# An antibody against the strands and loops of SRP9

The surface covered by this antibody Fv was a set of strands rich in lysine and arginine, together with their adjoining loops and the amino terminus. It belonged to the signal recognition particle 9 kDa protein (SRP9) from Heterotrichida. All structures and outcomes here were computed, and none was checked by experiment.

Target sequence: MVKFRDWDEFSIKGWELATNNPESTRWLLKWNSHRGEFKVKVTSAKQTYTYSLSNFEAEFNKVKQFSLTMTRLLSHSEESKKTKKKQRSRQ

Starting antibody: VH: QVQLVQSGAEVKKPGSSVKVSCKASGYIFDKVAFNWVRQAPGQGLEWMGEIYWKNLNPYYNEKFKAKATITADKSTSTAYMELSSLRSEDTAVYYCARTDDYDDDILAYWGQGTTVTVSS VL: DIQMTQSPSSLSASVGDRVTITCRASQDIFDELNWYQQKPGKAPKLLIYYASILQSGVPSRFSGSGSGTDFTFTISSLQPEDIATYFCQQELTEVLTFGGGTKVEIK

The predicted pose of the binder on its target:
Amino acid sequence: MVKFRDWDEFSIKGWELATNNPESTRWLLKWNSHRGEFKVKVTSAKQTYTYSLSNFEAEFNKVKQFSLTMTRLLSHSEESKKTKKKQRSRQ
Amino acid sequence: QVQLVQSGAEVKKPGSSVKVSCKASGYIFDKVAFNWVRQAPGQGLEWMGEIYWKNLNPYYNEKFKAKATITADKSTSTAYMELSSLRSEDTAVYYCARTDDYDDDILAYWGQGTTVTVSS
Amino acid sequence: DIQMTQSPSSLSASVGDRVTITCRASQDIFDELNWYQQKPGKAPKLLIYYASILQSGVPSRFSGSGSGTDFTFTISSLQPEDIATYFCQQELTEVLTFGGGTKVEIK
């Protein structure tokens, strides 16, 4: 597991996981309300990347853009999988 | 290396209270949490709560919220848990455990445990 | 709270045997599951975190797998020093929960 301090490094690595392993890559935004801490996590196979937000409101837009990009990357995998398997139900 | 040293065993009467301490060695980064875990004789592990070092804000398992008070003293690198209104079912080993890093609940370091025995 | 159902509750095996323990979460916890070893009279010791990552200093005969709700802990070749109770623990939510434990004994 790799914990990143730099958002750009984290996001590039997260996108690499999604691109290279779209069917096994999952991600989440975890909010620990009692600690006031947020982290973004991307996991695939045995590789896990995390980034902890220093201020959620200040970093909200980049997390939002990351979410949209990951959704697109993982949806592309779902569309490819559906095409190869003759159109499964959409997630 | 991180070491957690807990206070010694206690024998207590019903209705009394006990305060267990957990002293950490070395520097403590503020984004770690100290957790308290209970193990009754012959039983599994129950998470009781944590204290986040950055803000000293405790958070409790609802089951133990009326029983336990979790505090800490940054100047002595010591976490505490006080158990009130002790009953025989509070007889257990109480562990402190610390996270390795700032935003997870991976309990990487454990104290040796403190046995609290409540008997008439 | 997320319930962690661990099975079996106990097992007995010979030195060299492959031992498998399972843990099931009451809801999807991604990979947010840790495994601990507790030897008699001792504090628990972290072995595996995030379902499959070995803690530093832990022998390679220990492994973990799974994601979502179903997780597996494996000792590839049981050793005498592996006599212990093993616990899973989820960390997805702010209220941590442990499995009931699996006591491993040598025949």

Residues are numbered sequentially along each chain. Each design was made from, and compared with, the incumbent, the best design up to that point.

## Aspartates facing the basic surface

Light-chain Asp31Glu lengthened a side chain that formed a salt bridge with target Lys41, and touched and hydrogen-bonded to target Thr43. When introduced into this binder, it had no clear effect on predicted binding and was not kept. Glutamate retained only the hydrogen bond, while light-chain Glu32 gained packing against Lys41, perhaps compensating.

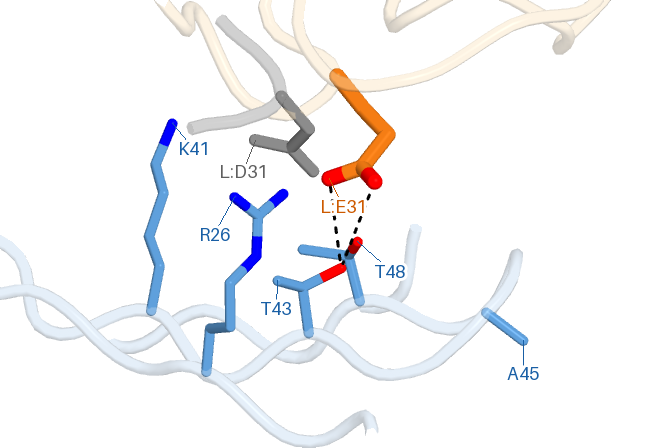
Light-chain Asp31Glu beside target Lys41 and Thr43, with the old side chain gray, the new one orange and target residues blue. Dashes in these pictures mark polar contacts in a single prediction; the description keeps to bonds found in a majority of the models.

Heavy-chain Asp101Ser and light-chain Asp28Met together replaced acids paired with target Lys3 and Arg26, respectively. In our computational screen, the pair was predicted to weaken binding. Serine hydrogen-bonded to Lys3, but methionine found no stable partner. Losing either salt bridge could explain the decline.

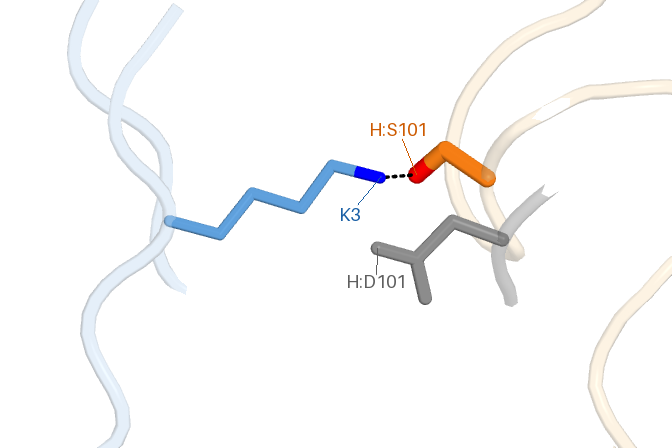
Heavy-chain Asp101Ser beside target Lys3.

Heavy-chain Asp103Val and Asp104Asn neutralized neighbors in CDR-H3. The first aspartate had contacted target Lys39 and Ser52, while the second made a salt bridge to target Lys3 and a backbone hydrogen bond to target Arg35. The pair seemed to help predicted binding, and this design became the incumbent. Valine rested against target Met1, asparagine hydrogen-bonded to both of its position's old partners, and heavy-chain Tyr102 gained Met1 packing and backbone bonds with Lys3. Nonpolar contact around Met1 may have outweighed lost charge pairs, though neither mutation was tested alone.

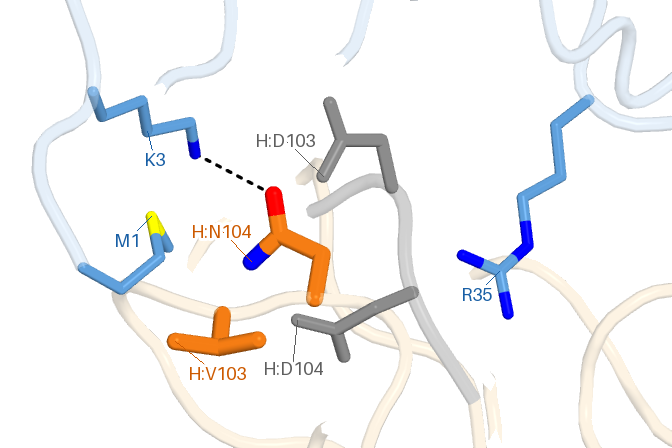
Heavy-chain Asp103Val and Asp104Asn near target Met1, Lys3 and Arg35, with the old binder overlaid on the new pose.

## The His34 loop and the amino terminus

Heavy-chain Asn55Gln extended an amide that hydrogen-bonded to the backbone of target His34. In this binder, it left modelled binding about the same and was set aside. Glutamine only grazed target His34 and Arg35, suggesting that the bond was dispensable.

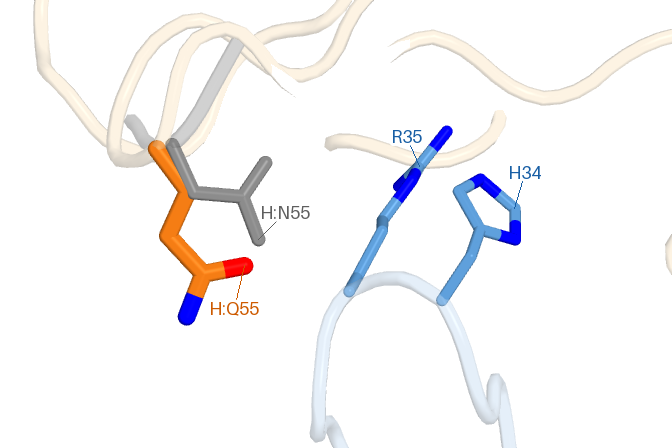
Heavy-chain Asn55Gln beside target His34 and Arg35.

Light-chain Ile53His replaced a CDR-L2 residue lying against target Met1. It was predicted to strengthen binding and joined the incumbent. Histidine still touched Met1 and added packing and a hydrogen bond with target Thr48. Its polar ring probably suited this border between nonpolar and hydroxyl side chains.

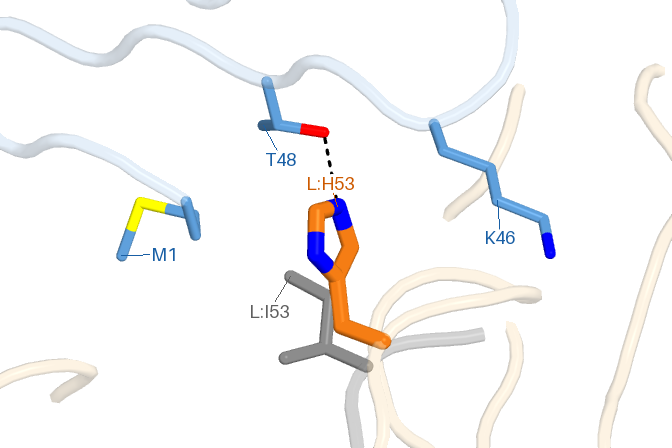
Light-chain Ile53His near target Met1, Lys46 and Thr48.

Heavy-chain Tyr59Gly removed a ring that leaned on target His34. This seemed to hurt predicted binding. Glycine scarcely reached His34, and new contacts from heavy-chain Asn55 and Asn57 apparently could not replace the ring.

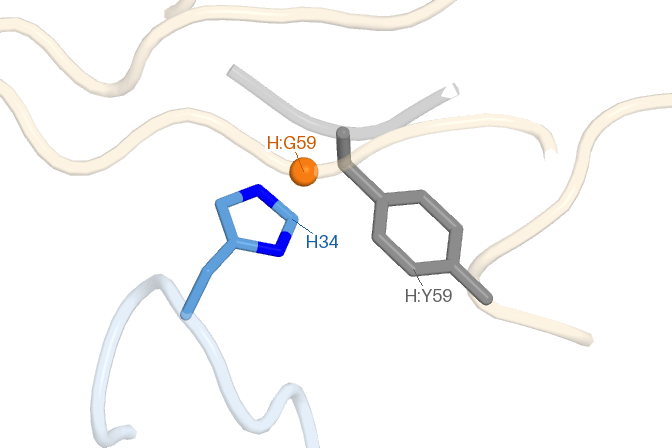
Heavy-chain Tyr59Gly beside target His34.

## CDR-L1 and the strand lysines

Light-chain Asp31Glu was tried again on the current incumbent, where the aspartate still engaged target Lys41 and Thr43. Introduced here, it greatly impaired predicted binding. Glutamate merely touched Thr43, losing both the salt bridge and the hydrogen bond, and light-chain Tyr50 and His53 lost hydrogen bonds too. The cost of the extra carbon apparently depended on the surrounding interface.

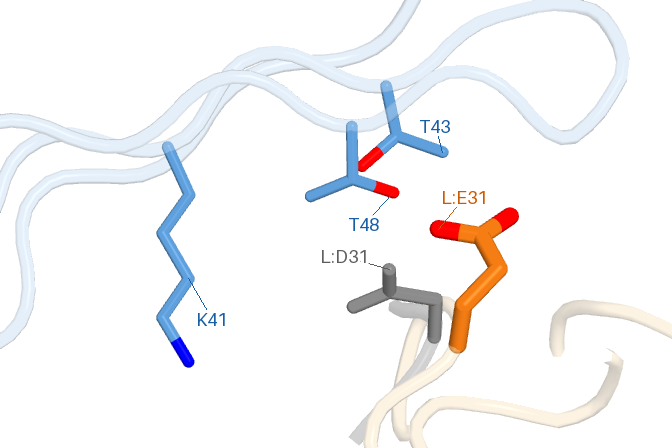
Light-chain Asp31Glu near target Lys41, Thr43 and Thr48.

Light-chain Glu32Trp replaced an acid that bridged target Lys30 and Lys41. In our screen, it was predicted to weaken binding severely. The complex could not be modelled with confidence, so no contacts explained the result, although lost charge and added bulk were plausible causes.

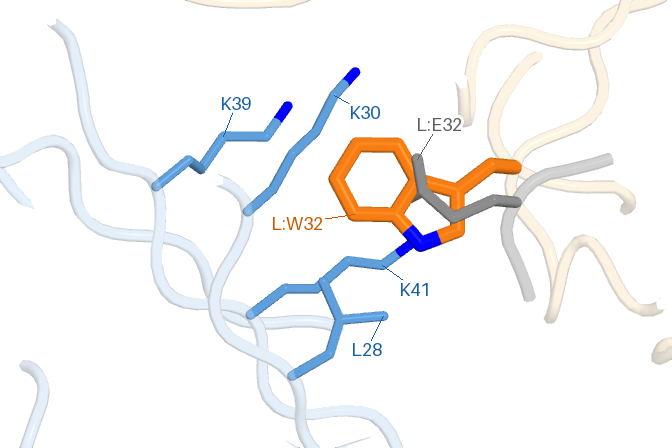
Light-chain Glu32Trp with target Leu28, Lys30, Lys39 and Lys41.

Light-chain Glu32His put a smaller ring in place of the same bridging acid. It seemed to hurt modelled binding. Histidine lay against both lysines and hydrogen-bonded to Lys41, but a mostly neutral ring was probably a poor substitute for a carboxylate between positive charges.

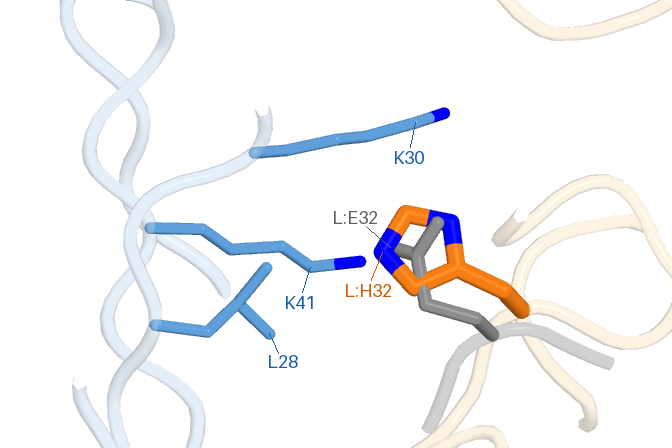
Light-chain Glu32His near target Leu28, Lys30 and Lys41.

## The heavy-chain loops

Heavy-chain Tyr59His exchanged the ring against target His34 for another. In this binder, it had little effect on predicted binding, and tyrosine stayed. Histidine kept the packing and added a hydrogen bond, while heavy-chain Glu50 lost its His34 contacts. Taken with the glycine result, this suggested that having a ring mattered more than which ring it was.

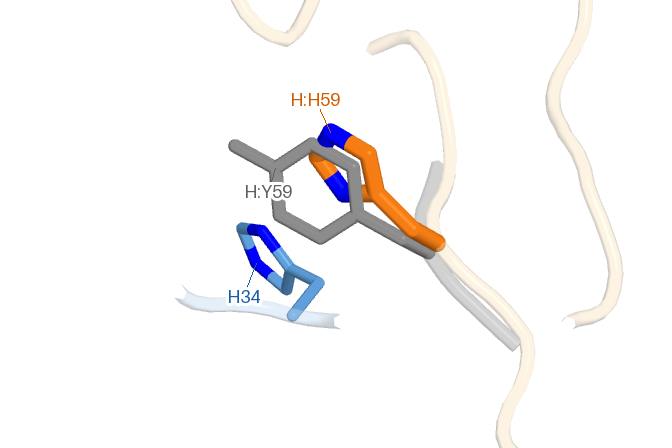
Heavy-chain Tyr59His beside target His34.

Heavy-chain Asn55Arg and Tyr102Pro came together. The asparagine by now only brushed target His34 and Arg35, whereas the tyrosine covered target Met1 and Lys3 and shared backbone hydrogen bonds with Lys3. The pair was predicted to weaken binding. Both new residues hydrogen-bonded with Arg35, proline touched target Glu37, and heavy-chain Val103 left Met1. The shift of CDR-H3 away from the amino terminus may have been responsible, but the mutations' effects could not be separated.

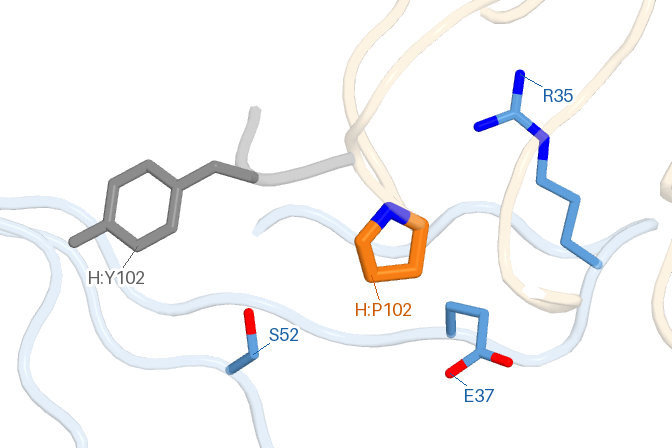
Heavy-chain Tyr102Pro near target Arg35, Glu37 and Ser52, with the old binder overlaid on the new pose.

## Light-chain contacts across the strands

Light-chain Tyr50Leu replaced a ring that touched target Met1, Lys41 and Thr48 and hydrogen-bonded to target Lys39. It seemed to hurt predicted binding badly. Leucine reached only Met1, probably because it lacked both the broad face and the hydroxyl of tyrosine.

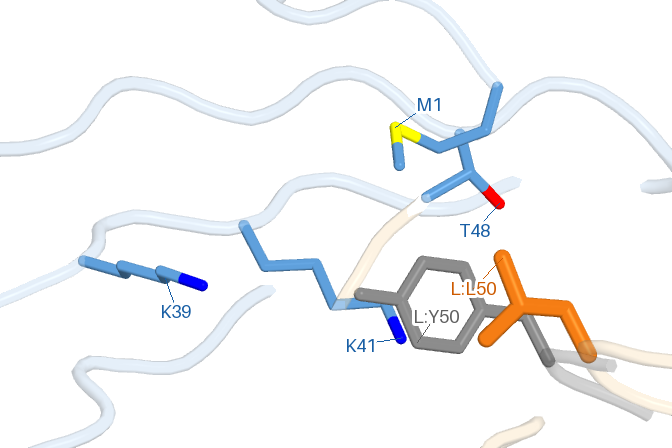
Light-chain Tyr50Leu among target Met1, Lys39, Lys41 and Thr48.

Light-chain Phe30Ile and Tyr50Gln changed that tyrosine along with a phenylalanine resting on target Arg26, Leu28 and Lys81. Introduced together, they impaired modelled binding. Isoleucine retained Arg26 and Leu28, while glutamine made only a hydrogen bond to target Lys41. Lost aromatic packing at either site was a plausible cause.

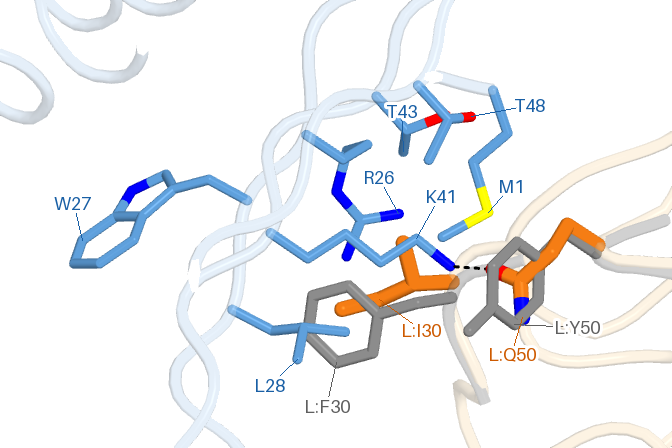
Light-chain Phe30Ile and Tyr50Gln near target Met1, Arg26, Leu28 and Lys41.

Light-chain Glu94His altered a CDR-L3 residue that touched target Asn32 and hydrogen-bonded with target Ser33 and His34. In our screen, it was predicted to leave binding about unchanged and was not kept. Histidine bonded instead to Asn32 and the backbone of target Trp31, apparently an even trade.

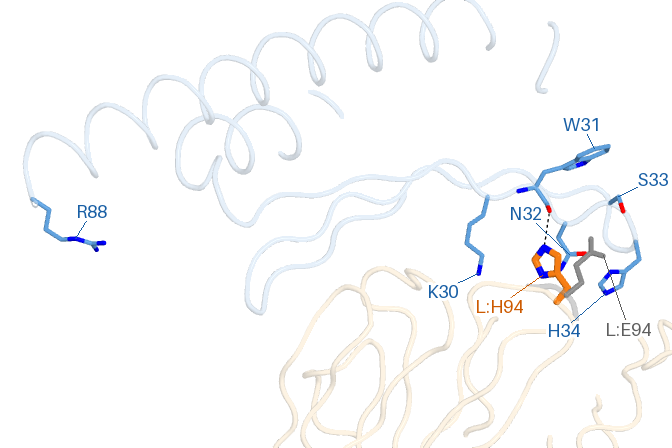
Light-chain Glu94His beside target Lys30 through His34.

## CDR-L2 and the loop after Thr43

Light-chain Ser52Lys lengthened a residue that hardly reached target Ala45 and Lys46. It seemed to help predicted binding and was carried forward. Lysine lay along target Ser44 through Gln47, hydrogen-bonding to target Thr43, Thr48 and the Ser44 backbone. No salt bridge appeared, so reach and hydrogen bonding probably explained the gain.

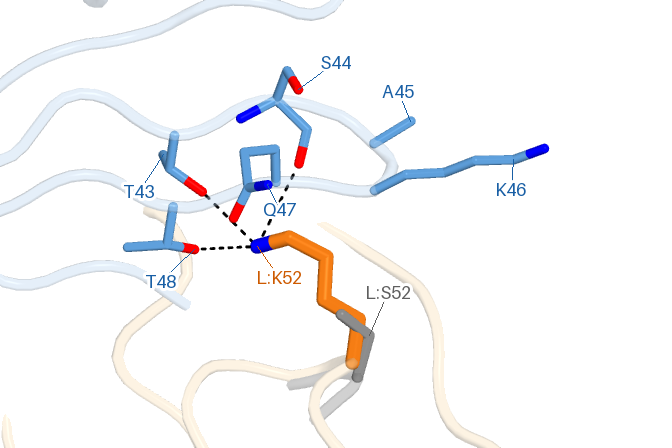
Light-chain Ser52Lys beside target Thr43 through Thr48.

Light-chain Tyr49Arg and Tyr50Trp replaced a framework tyrosine on target Met1 and its neighbor, which spanned target Met1, Lys39, Lys41 and Thr48. In this binder, the pair sharply impaired predicted binding. Both new residues touched Met1, and tryptophan packed broadly but lost the Lys39 hydrogen bond. Heavy-chain Tyr102 and Val103 also left Met1. Extra bulk, the missing hydroxyl or added positive charge could each have contributed.

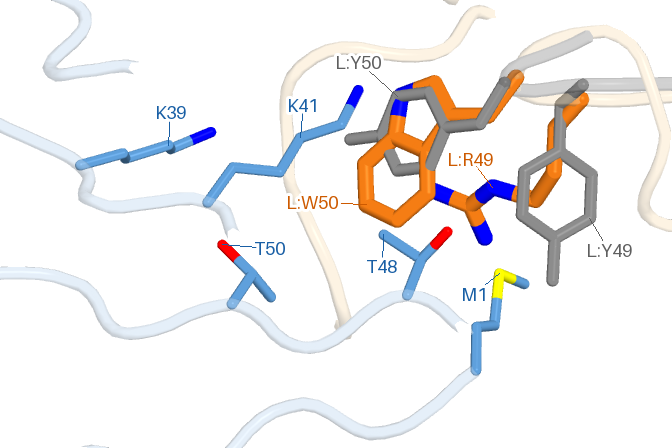
Light-chain Tyr49Arg and Tyr50Trp near target Met1, Lys39, Lys41, Thr48 and Thr50.

Light-chain Asp31Leu and His53Asn removed the acid engaging target Lys41 and Thr43 and the ring contacting target Met1, Gln47 and Thr48. They were predicted to weaken binding greatly. Leucine only touched Thr43, and asparagine just skimmed Met1. Both losses agreed with earlier results, though their shares were unknown.

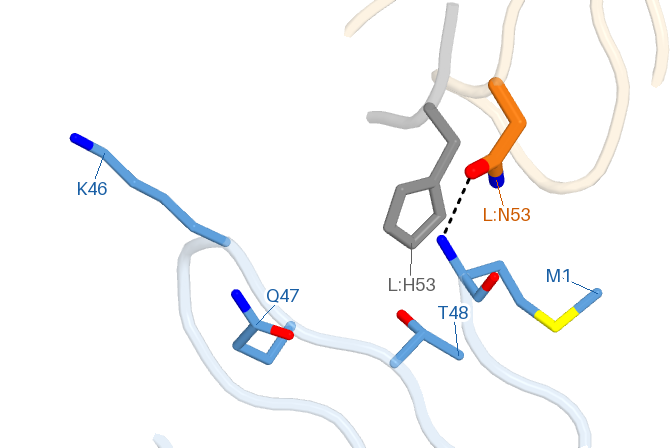
Light-chain His53Asn near target Met1, Lys46, Gln47 and Thr48.

## The whole interface

The best design carried heavy-chain Asp103Val and Asp104Asn with light-chain Ser52Lys and Ile53His. Its interface was modelled confidently, and it was predicted to bind far better than the starting antibody.

Final antibody: VH: QVQLVQSGAEVKKPGSSVKVSCKASGYIFDKVAFNWVRQAPGQGLEWMGEIYWKNLNPYYNEKFKAKATITADKSTSTAYMELSSLRSEDTAVYYCARTDDYVNDILAYWGQGTTVTVSS VL: DIQMTQSPSSLSASVGDRVTITCRASQDIFDELNWYQQKPGKAPKLLIYYAKHLQSGVPSRFSGSGSGTDFTFTISSLQPEDIATYFCQQELTEVLTFGGGTKVEIK

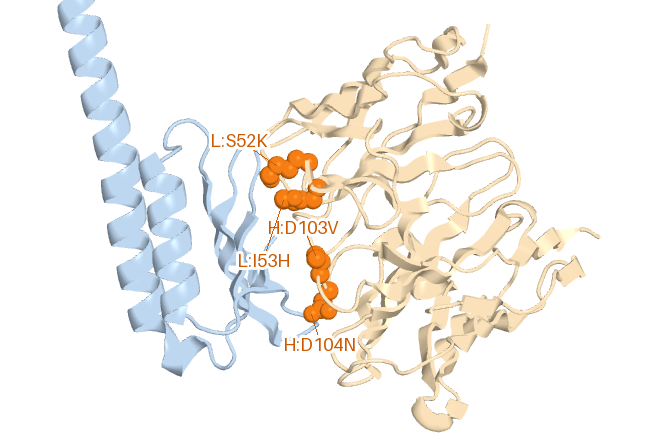
The final complex, with the target pale blue, the binder pale orange and the mutated side chains as orange spheres.

The predictions favored light-chain acids against the target's strand lysines: a short aspartate at 31 for Lys41, and glutamate at 32 between Lys30 and Lys41. They also favored light-chain tyrosine at 50, a long hydrogen-bond donor at 52 and a polar ring at 53, which together covered target Met1 and the stretch from Thr43 to Thr48. Heavy-chain position 59 did best with a ring against target His34.

Evidence from paired mutations was less specific, but it supported keeping light-chain Asp28, Phe30 and Tyr49, and placing heavy-chain Tyr102, Val103 and Asn104 around the target's amino terminus. Heavy-chain 55 tolerated glutamine, and light-chain 94 tolerated histidine, so not every acid was needed on this basic surface. The predictions argued against lengthening light-chain Asp31, neutralizing the acids facing Lys41, replacing light-chain Tyr50 or stripping the ring from heavy-chain 59.